The target is a bacterial SpoVG family protein.

Target sequence: MKVSVKANKLEASSNNVQGLCTVTFGDAFAVKNISIVESKKGGNFVSMPSFKTKTVDEEGNPIFKDIAFPITKEFREKLFAKIMESYESGEAVEFEWE

Starting binder sequence: GDAEIERIVEELAASLKRAGGKTKGLKAVLREMSGAVLIKIFDQAHIAMAKAEDPEIKELYNILHYTTKQVMLQ

Backbone model:
Amino acid sequence: MKVSVKANKLEASSNNVQGLCTVTFGDAFAVKNISIVESKKGGNFVSMPSFKTKTVDEEGNPIFKDIAFPITKEFREKLFAKIMESYESGEAVEFEWE
Amino acid sequence: GDAEIERIVEELAASLKRAGGKTKGLKAVLREMSGAVLIKIFDQAHIAMAKAEDPEIKELYNILHYTTKQVMLQ
Repeated sequence: MKVSVKANKLEASSNNVQGLCTVTFGDAFAVKNISIVESKKGGNFVSMPSFKTKTVDEEGNPIFKDIAFPITKEFREKLFAKIMESYESGEAVEFEWE
Repeated sequence: GDAEIERIVEELAASLKRAGGKTKGLKAVLREMSGAVLIKIFDQAHIAMAKAEDPEIKELYNILHYTTKQVMLQ
């Protein structure tokens, strides 16, 4: 299965979001709004699109759940490495997955 | 390595369960960790959530994943 990845750097970010990524599967299905986020503790991480649940923690902060995500460690590691590769280069990246 | 992070994530989820899902103590522990360690916990909690079959266990890992994200953003 062909997996295509394109991340775009954002010039200005109000929520530590440094980039947005689209992943396309088999030229037929896309996941949009994958974010590359700067941690205030240092480093960048990839965050999948999520929705706010009705659940809050004891401080009133909403709990979120991801809408779409890798379900295996092996695919997660490969996909996220390719997302960061695309983000850093500014170029689209493709790979085959079984 | 990966085994150490997996063990840490299991221990944090167990502690969260003992706290009845309350995150105050979890946040305090996470705030003392480095950014590099927090990113690993964030990723491993998501992997653990996806692998778990018990809905209660899945929810604990989801709370850990999201709480770690909150700490990295604050």

All structures and effects on binding described here are computed predictions that have not been tested in the laboratory.

The mutation p.Lys51Gln, in binder helix 3, is expected to enhance affinity. The lysine has no stable partner, whereas glutamine grazes target Ile71 and Lys73. With contacts so light, the benefit may come partly from removing a positive charge near Lys73. This mutant becomes the template, the best design so far, on which new mutants are built and against which they are compared.

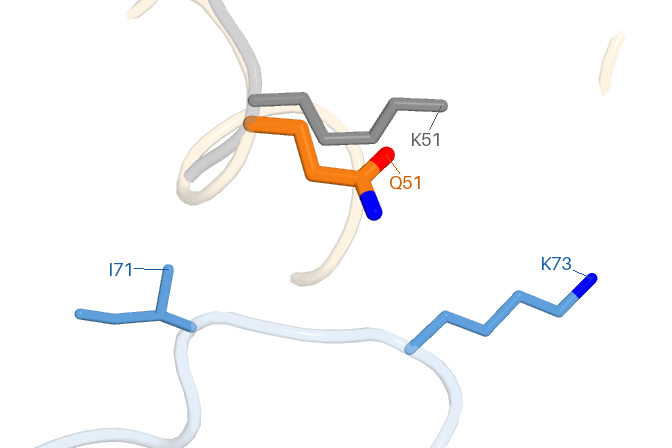
The p.Lys51Gln site, with the old side chain in gray, the new one in orange, and target Ile71 and Lys73 in blue. Here and below, any dashes link polar atoms that lie close in one sampled model; the discussion ignores those that don't recur across predictions.

For p.Met33Tyr/p.Met49Val, the prediction is reduced affinity. Binder loop residue 33 keeps its backbone hydrogen bond to target Lys41, but in helix 3 the shorter Val49 scarcely reaches target Phe69, against which methionine rests. Binder Tyr66 also loses its hydrogen bond to target Asp66. These losses may outweigh contacts gained elsewhere, although neither mutation is tested alone.

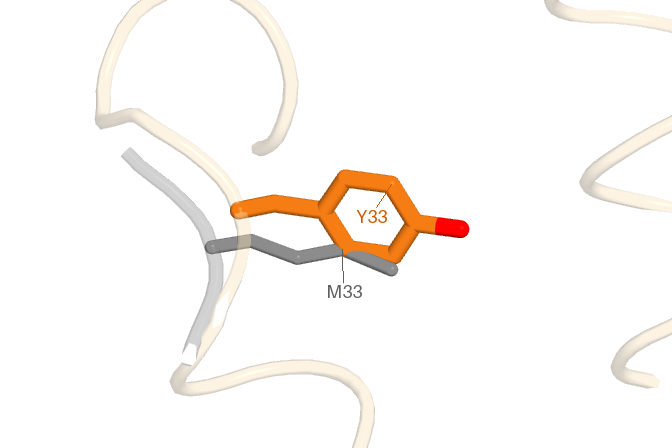
The p.Met33Tyr site, with no target residue near enough to be drawn.

The single mutation p.Met49Ala is also expected to reduce affinity. Alanine gives up target Phe69, and the hydrogen bonds from binder Asn62 and Tyr66 to the target disappear. Together with the valine mutant, this suggests that position 49 benefits from a long nonpolar side chain that reaches the aromatic ring.

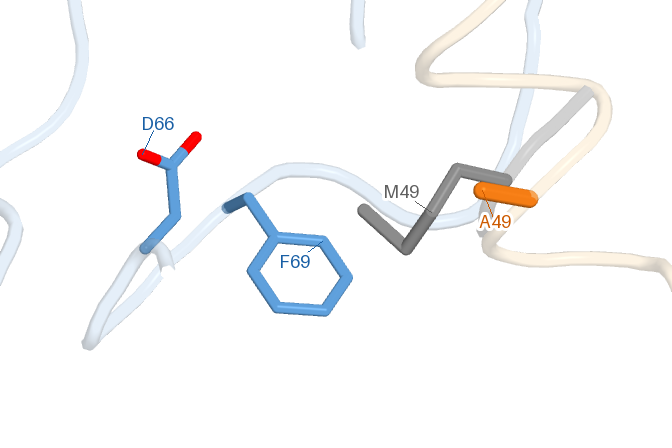
The p.Met49Ala site with target Asp66 and Phe69.

A large reduction in affinity is predicted for p.Asp43Leu, in helix 3. The aspartate lies against target Arg76 and forms a salt bridge with it, while leucine contacts target Phe80 instead. The new hydrophobic contact appears to be a poor exchange for the charge pair.

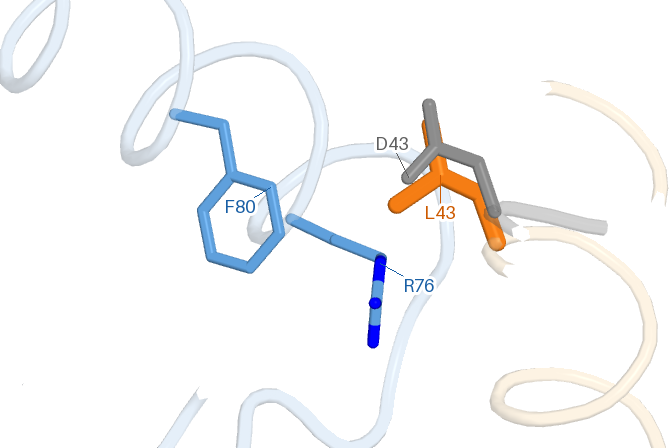
The p.Asp43Leu site with target Arg76 and Phe80.

Mutant p.Ile39Leu/p.Lys69Phe, altered in helices 3 and 4, is expected to have reduced affinity. Both new residues still meet target Phe45, but Leu39 loses target Gly43, and binder Phe69 cannot reproduce the lysine's hydrogen bond to target Ser47. Other losses include the salt bridge from binder Glu6 to target Lys73. The cost cannot be assigned to either mutation.

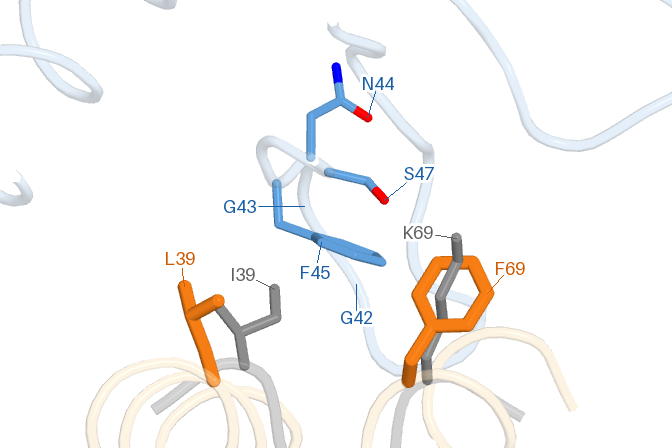
The p.Ile39Leu/p.Lys69Phe sites with target residues including Gly43, Phe45 and Ser47.

In helix 3, p.Gly35Thr is expected to reduce affinity sharply. Glycine only brushes target Lys41 and Gly42, whereas threonine hydrogen-bonds to both backbones and presses against Gly42. Contacts shift elsewhere: some form, but binder Ile39, Ala50 and Tyr66 lose interactions with target Gly43, Phe69 and Asp66, respectively. A branched side chain this close to the target backbone may disturb how the whole helix sits.

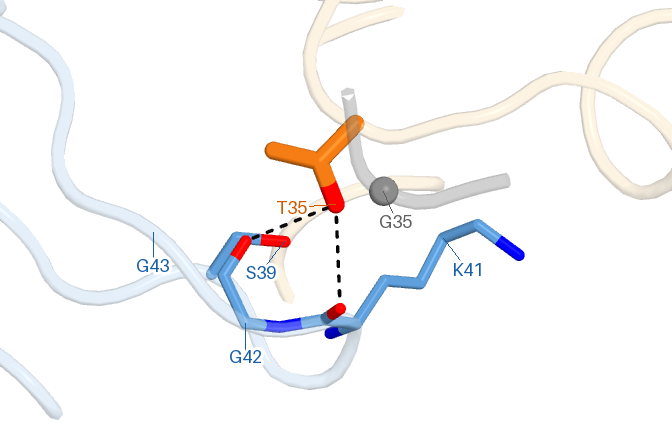
The p.Gly35Thr site with target Ser39, Lys41, Gly42 and Gly43.

With p.Ala50Met, predicted affinity is essentially unchanged. This helix 3 alanine sits against target Phe69 and Ile71, and methionine reaches Pro70, Ile71 and Arg76. Neighboring binder Met49 loses its contact with target Phe69, so gains and losses plausibly cancel. The template keeps alanine.

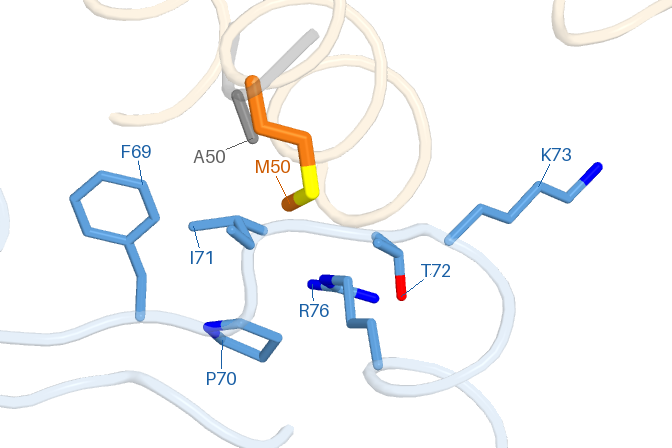
The p.Ala50Met site with target residues including Phe69, Pro70, Ile71 and Arg76.

Combining mutations in helices 3 and 4, p.Asp43Val/p.Lys69Glu is expected to reduce affinity greatly. Val43 still touches target Arg76 but cannot form the salt bridge, while Glu69 preserves the contacts with target Phe45 and Ser47. The result for leucine at position 43 makes the missing salt bridge a likely cause, though the charge reversal and contacts lost by binder Ile39 and Tyr66 may contribute.

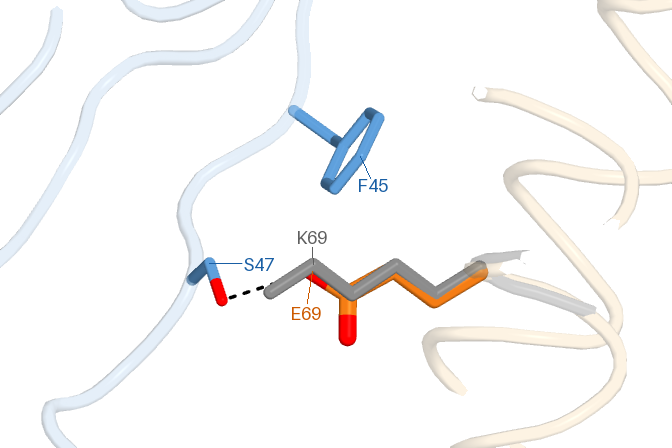
The p.Lys69Glu site with target Phe45 and Ser47.

Little change in affinity is expected from p.Ile47Val, which is not retained. The smaller helix 3 residue keeps target Lys73 and lets go of Arg76, while binder Gln51 gains a hydrogen bond to the backbone of target Ile71. Either the extra methyl group of isoleucine matters little or the new bond compensates.

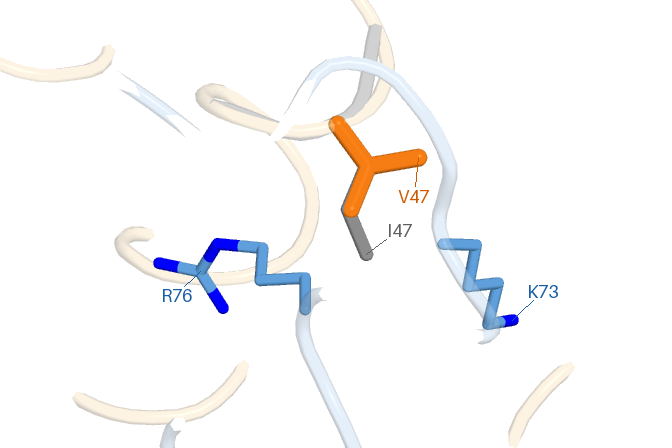
The p.Ile47Val site with target Lys73 and Arg76.

Predicted affinity is much reduced by p.Leu38Tyr. In the template, this helix 3 leucine lies along target Lys41. The mutant cannot be placed reliably on the target, so there are no new contacts to interpret; the larger ring may simply not fit.

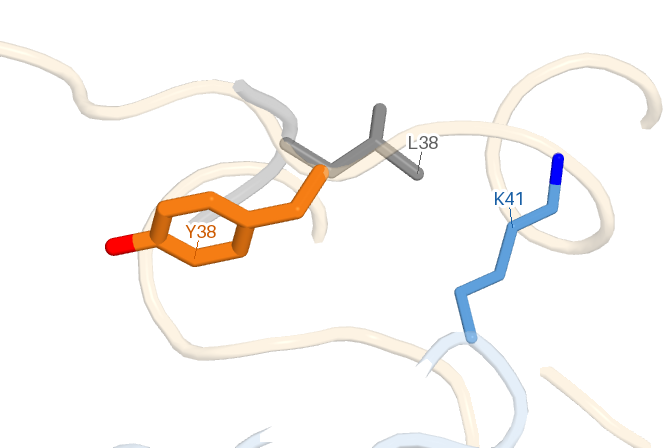
The p.Leu38Tyr mutant laid onto the template's pose, beside target Lys41.

The pair p.Ile47Gln/p.Gln74Glu is expected to leave affinity about the same and is not carried forward. Gln47 stays against target Lys73 and exchanges the Arg76 contact for hydrogen bonds to the backbone of Ile71 and Lys73, apparently an even trade. At the binder's C terminus, residue 74 only skims target Lys40 in either form.

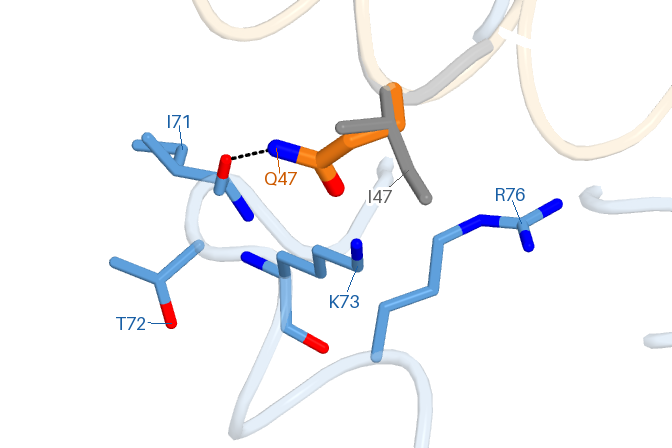
The p.Ile47Gln site with target Ile71, Thr72, Lys73 and Arg76.

In helix 4, p.Glu59Tyr/p.Met72Asn brings a large predicted reduction in affinity. Binder Glu59 makes only marginal contact with target Lys65, but Met72 nestles against target Ser39 and Phe45 and bonds through its backbone to Ser39 and Lys40. Losing that nonpolar side chain is a plausible cause, although the mutations are not separated and the mutant's binding mode is uncertain.

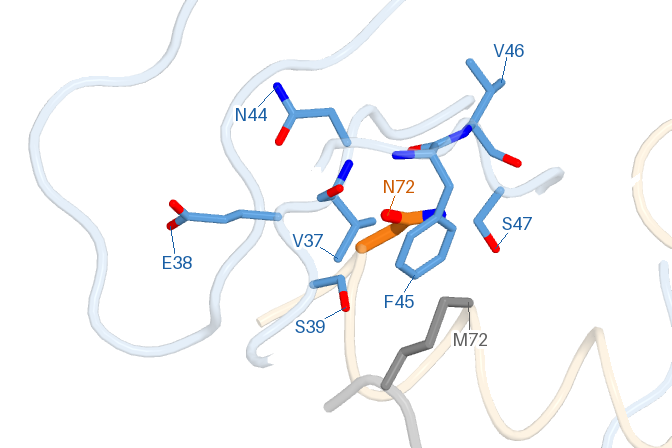
The p.Met72Asn site laid onto the template's pose, with target residues including Ser39 and Phe45.

The mutation p.Gln51Val is expected to reduce affinity. Valine keeps a faint contact with target Ile71 but no longer reaches Lys73. So small a difference explains little. Given the lysine result, a long, neutral, polar residue seems to suit this site, and valine is also less favorable in a helix.

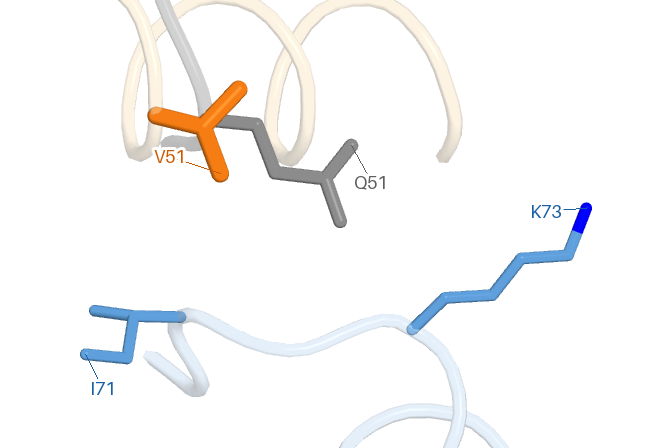
The p.Gln51Val site with target Ile71 and Lys73.

For p.Lys27Arg/p.Lys69Pro, expected affinity is severely reduced. In the template, Lys27 of helix 2 forms salt bridges with target Asp57 and Glu59, and Lys69 engages target Phe45 and Ser47. The mutant yields no dependable model of the complex. Arginine conserves the charge, so disruption of helix 4 by proline is the likelier, though unproven, explanation.

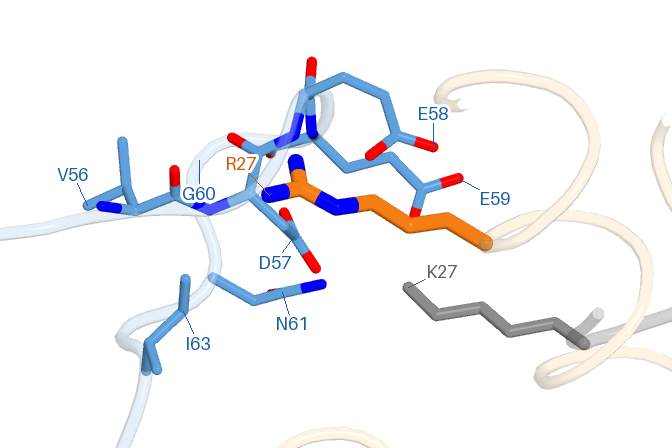
The p.Lys27Arg site laid onto the template's pose, with target residues including Asp57, Glu58 and Glu59.

The pair p.Phe42Tyr/p.Tyr66His is expected to enhance affinity. In helix 3, Tyr42 preserves the ring contact with target Phe45 and adds a hydrogen bond to the backbone of Val46. In helix 4, the smaller His66 gives up target Ser50 but still contacts Phe64 and hydrogen-bonds to Asp66. Binder Gln51 also bonds to the backbone of target Ile71. The added hydroxyl at position 42 is an attractive explanation, but its effect is not isolated. Both mutations join p.Lys51Gln in the template.

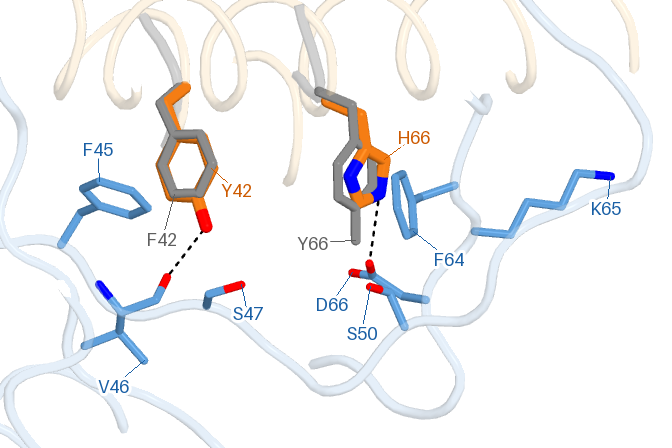
The p.Phe42Tyr/p.Tyr66His sites with target residues including Phe45, Val46, Phe64 and Asp66.

No appreciable change in affinity is predicted for p.Lys24Ser/p.Leu73Ile, and the template stands. Ser24 in helix 2 keeps the backbone hydrogen bond to target Glu58 and also bonds through its side chain. Ile73 in helix 4 settles more closely against target Asn16 and Phe45 than leucine does. The contacts do not explain why these additions bring no gain.

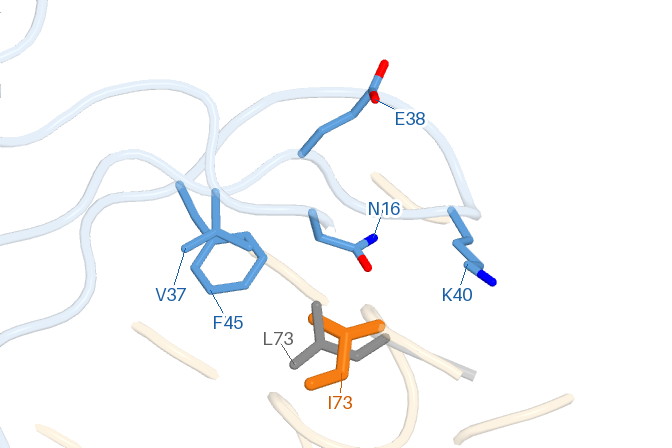
The p.Leu73Ile site with target residues including Asn16 and Phe45.

In helix 3, p.Tyr42Glu/p.Ile47Glu is expected to reduce affinity substantially. Glu42 loses the close contact with target Phe45 and the bond to Val46. Glu47 keeps target Lys73 but not Arg76, and binder Asp43 no longer lies snugly against that arginine. Since position 47 tolerates valine and glutamine, the missing ring at 42 is the more probable cause, although the added charge at 47 may also matter.

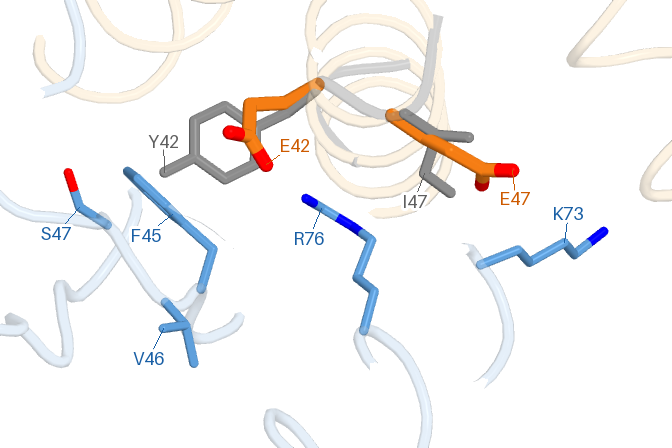
The p.Tyr42Glu/p.Ile47Glu sites with target Phe45, Val46, Ser47, Lys73 and Arg76.

The best design overall is p.Phe42Tyr/p.Lys51Gln/p.Tyr66His. Its interface is modeled with confidence, and its mutations together are expected to enhance affinity greatly over the starting binder.

Final binder sequence: GDAEIERIVEELAASLKRAGGKTKGLKAVLREMSGAVLIKIYDQAHIAMAQAEDPEIKELYNILHHTTKQVMLQ

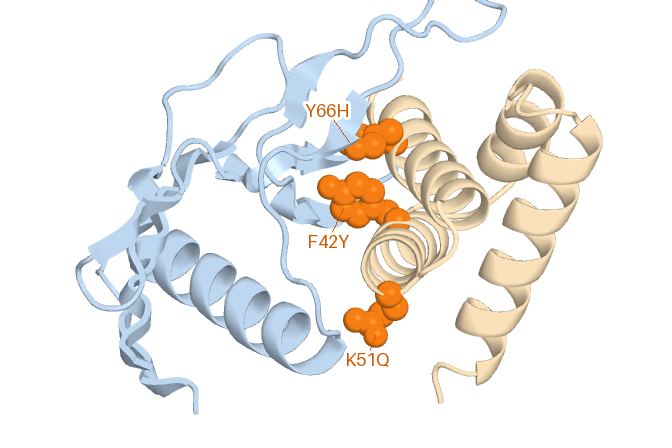
The final complex, with the target in pale blue, the binder in pale orange and the mutated side chains as orange spheres.

The predictions favor a binder whose helices 3 and 4 cover the target's aromatic residues while satisfying nearby polar groups. Around target Phe45, they favor tyrosine at binder position 42, supplying a ring and a hydroxyl, with lysine at 69 and methionine at 72. Histidine at 66, tested only alongside Tyr42, suits target Phe64 and Asp66, and a long nonpolar residue at 49 suits target Phe69. Aspartate is preferred at 43, opposite target Arg76, and neutral glutamine at 51, near target Lys73. Binder Glu6 and Lys27 provide further salt bridges, while positions 24, 47, 50, 73 and 74 tolerate some variation.

The predictions disfavor adding bulk at binder Gly35 or Leu38, making position 43 hydrophobic, and shortening residue 49 or 51. On the less direct evidence of paired mutations, they also argue against glutamate at 42, proline at 69 and a short polar residue at 72.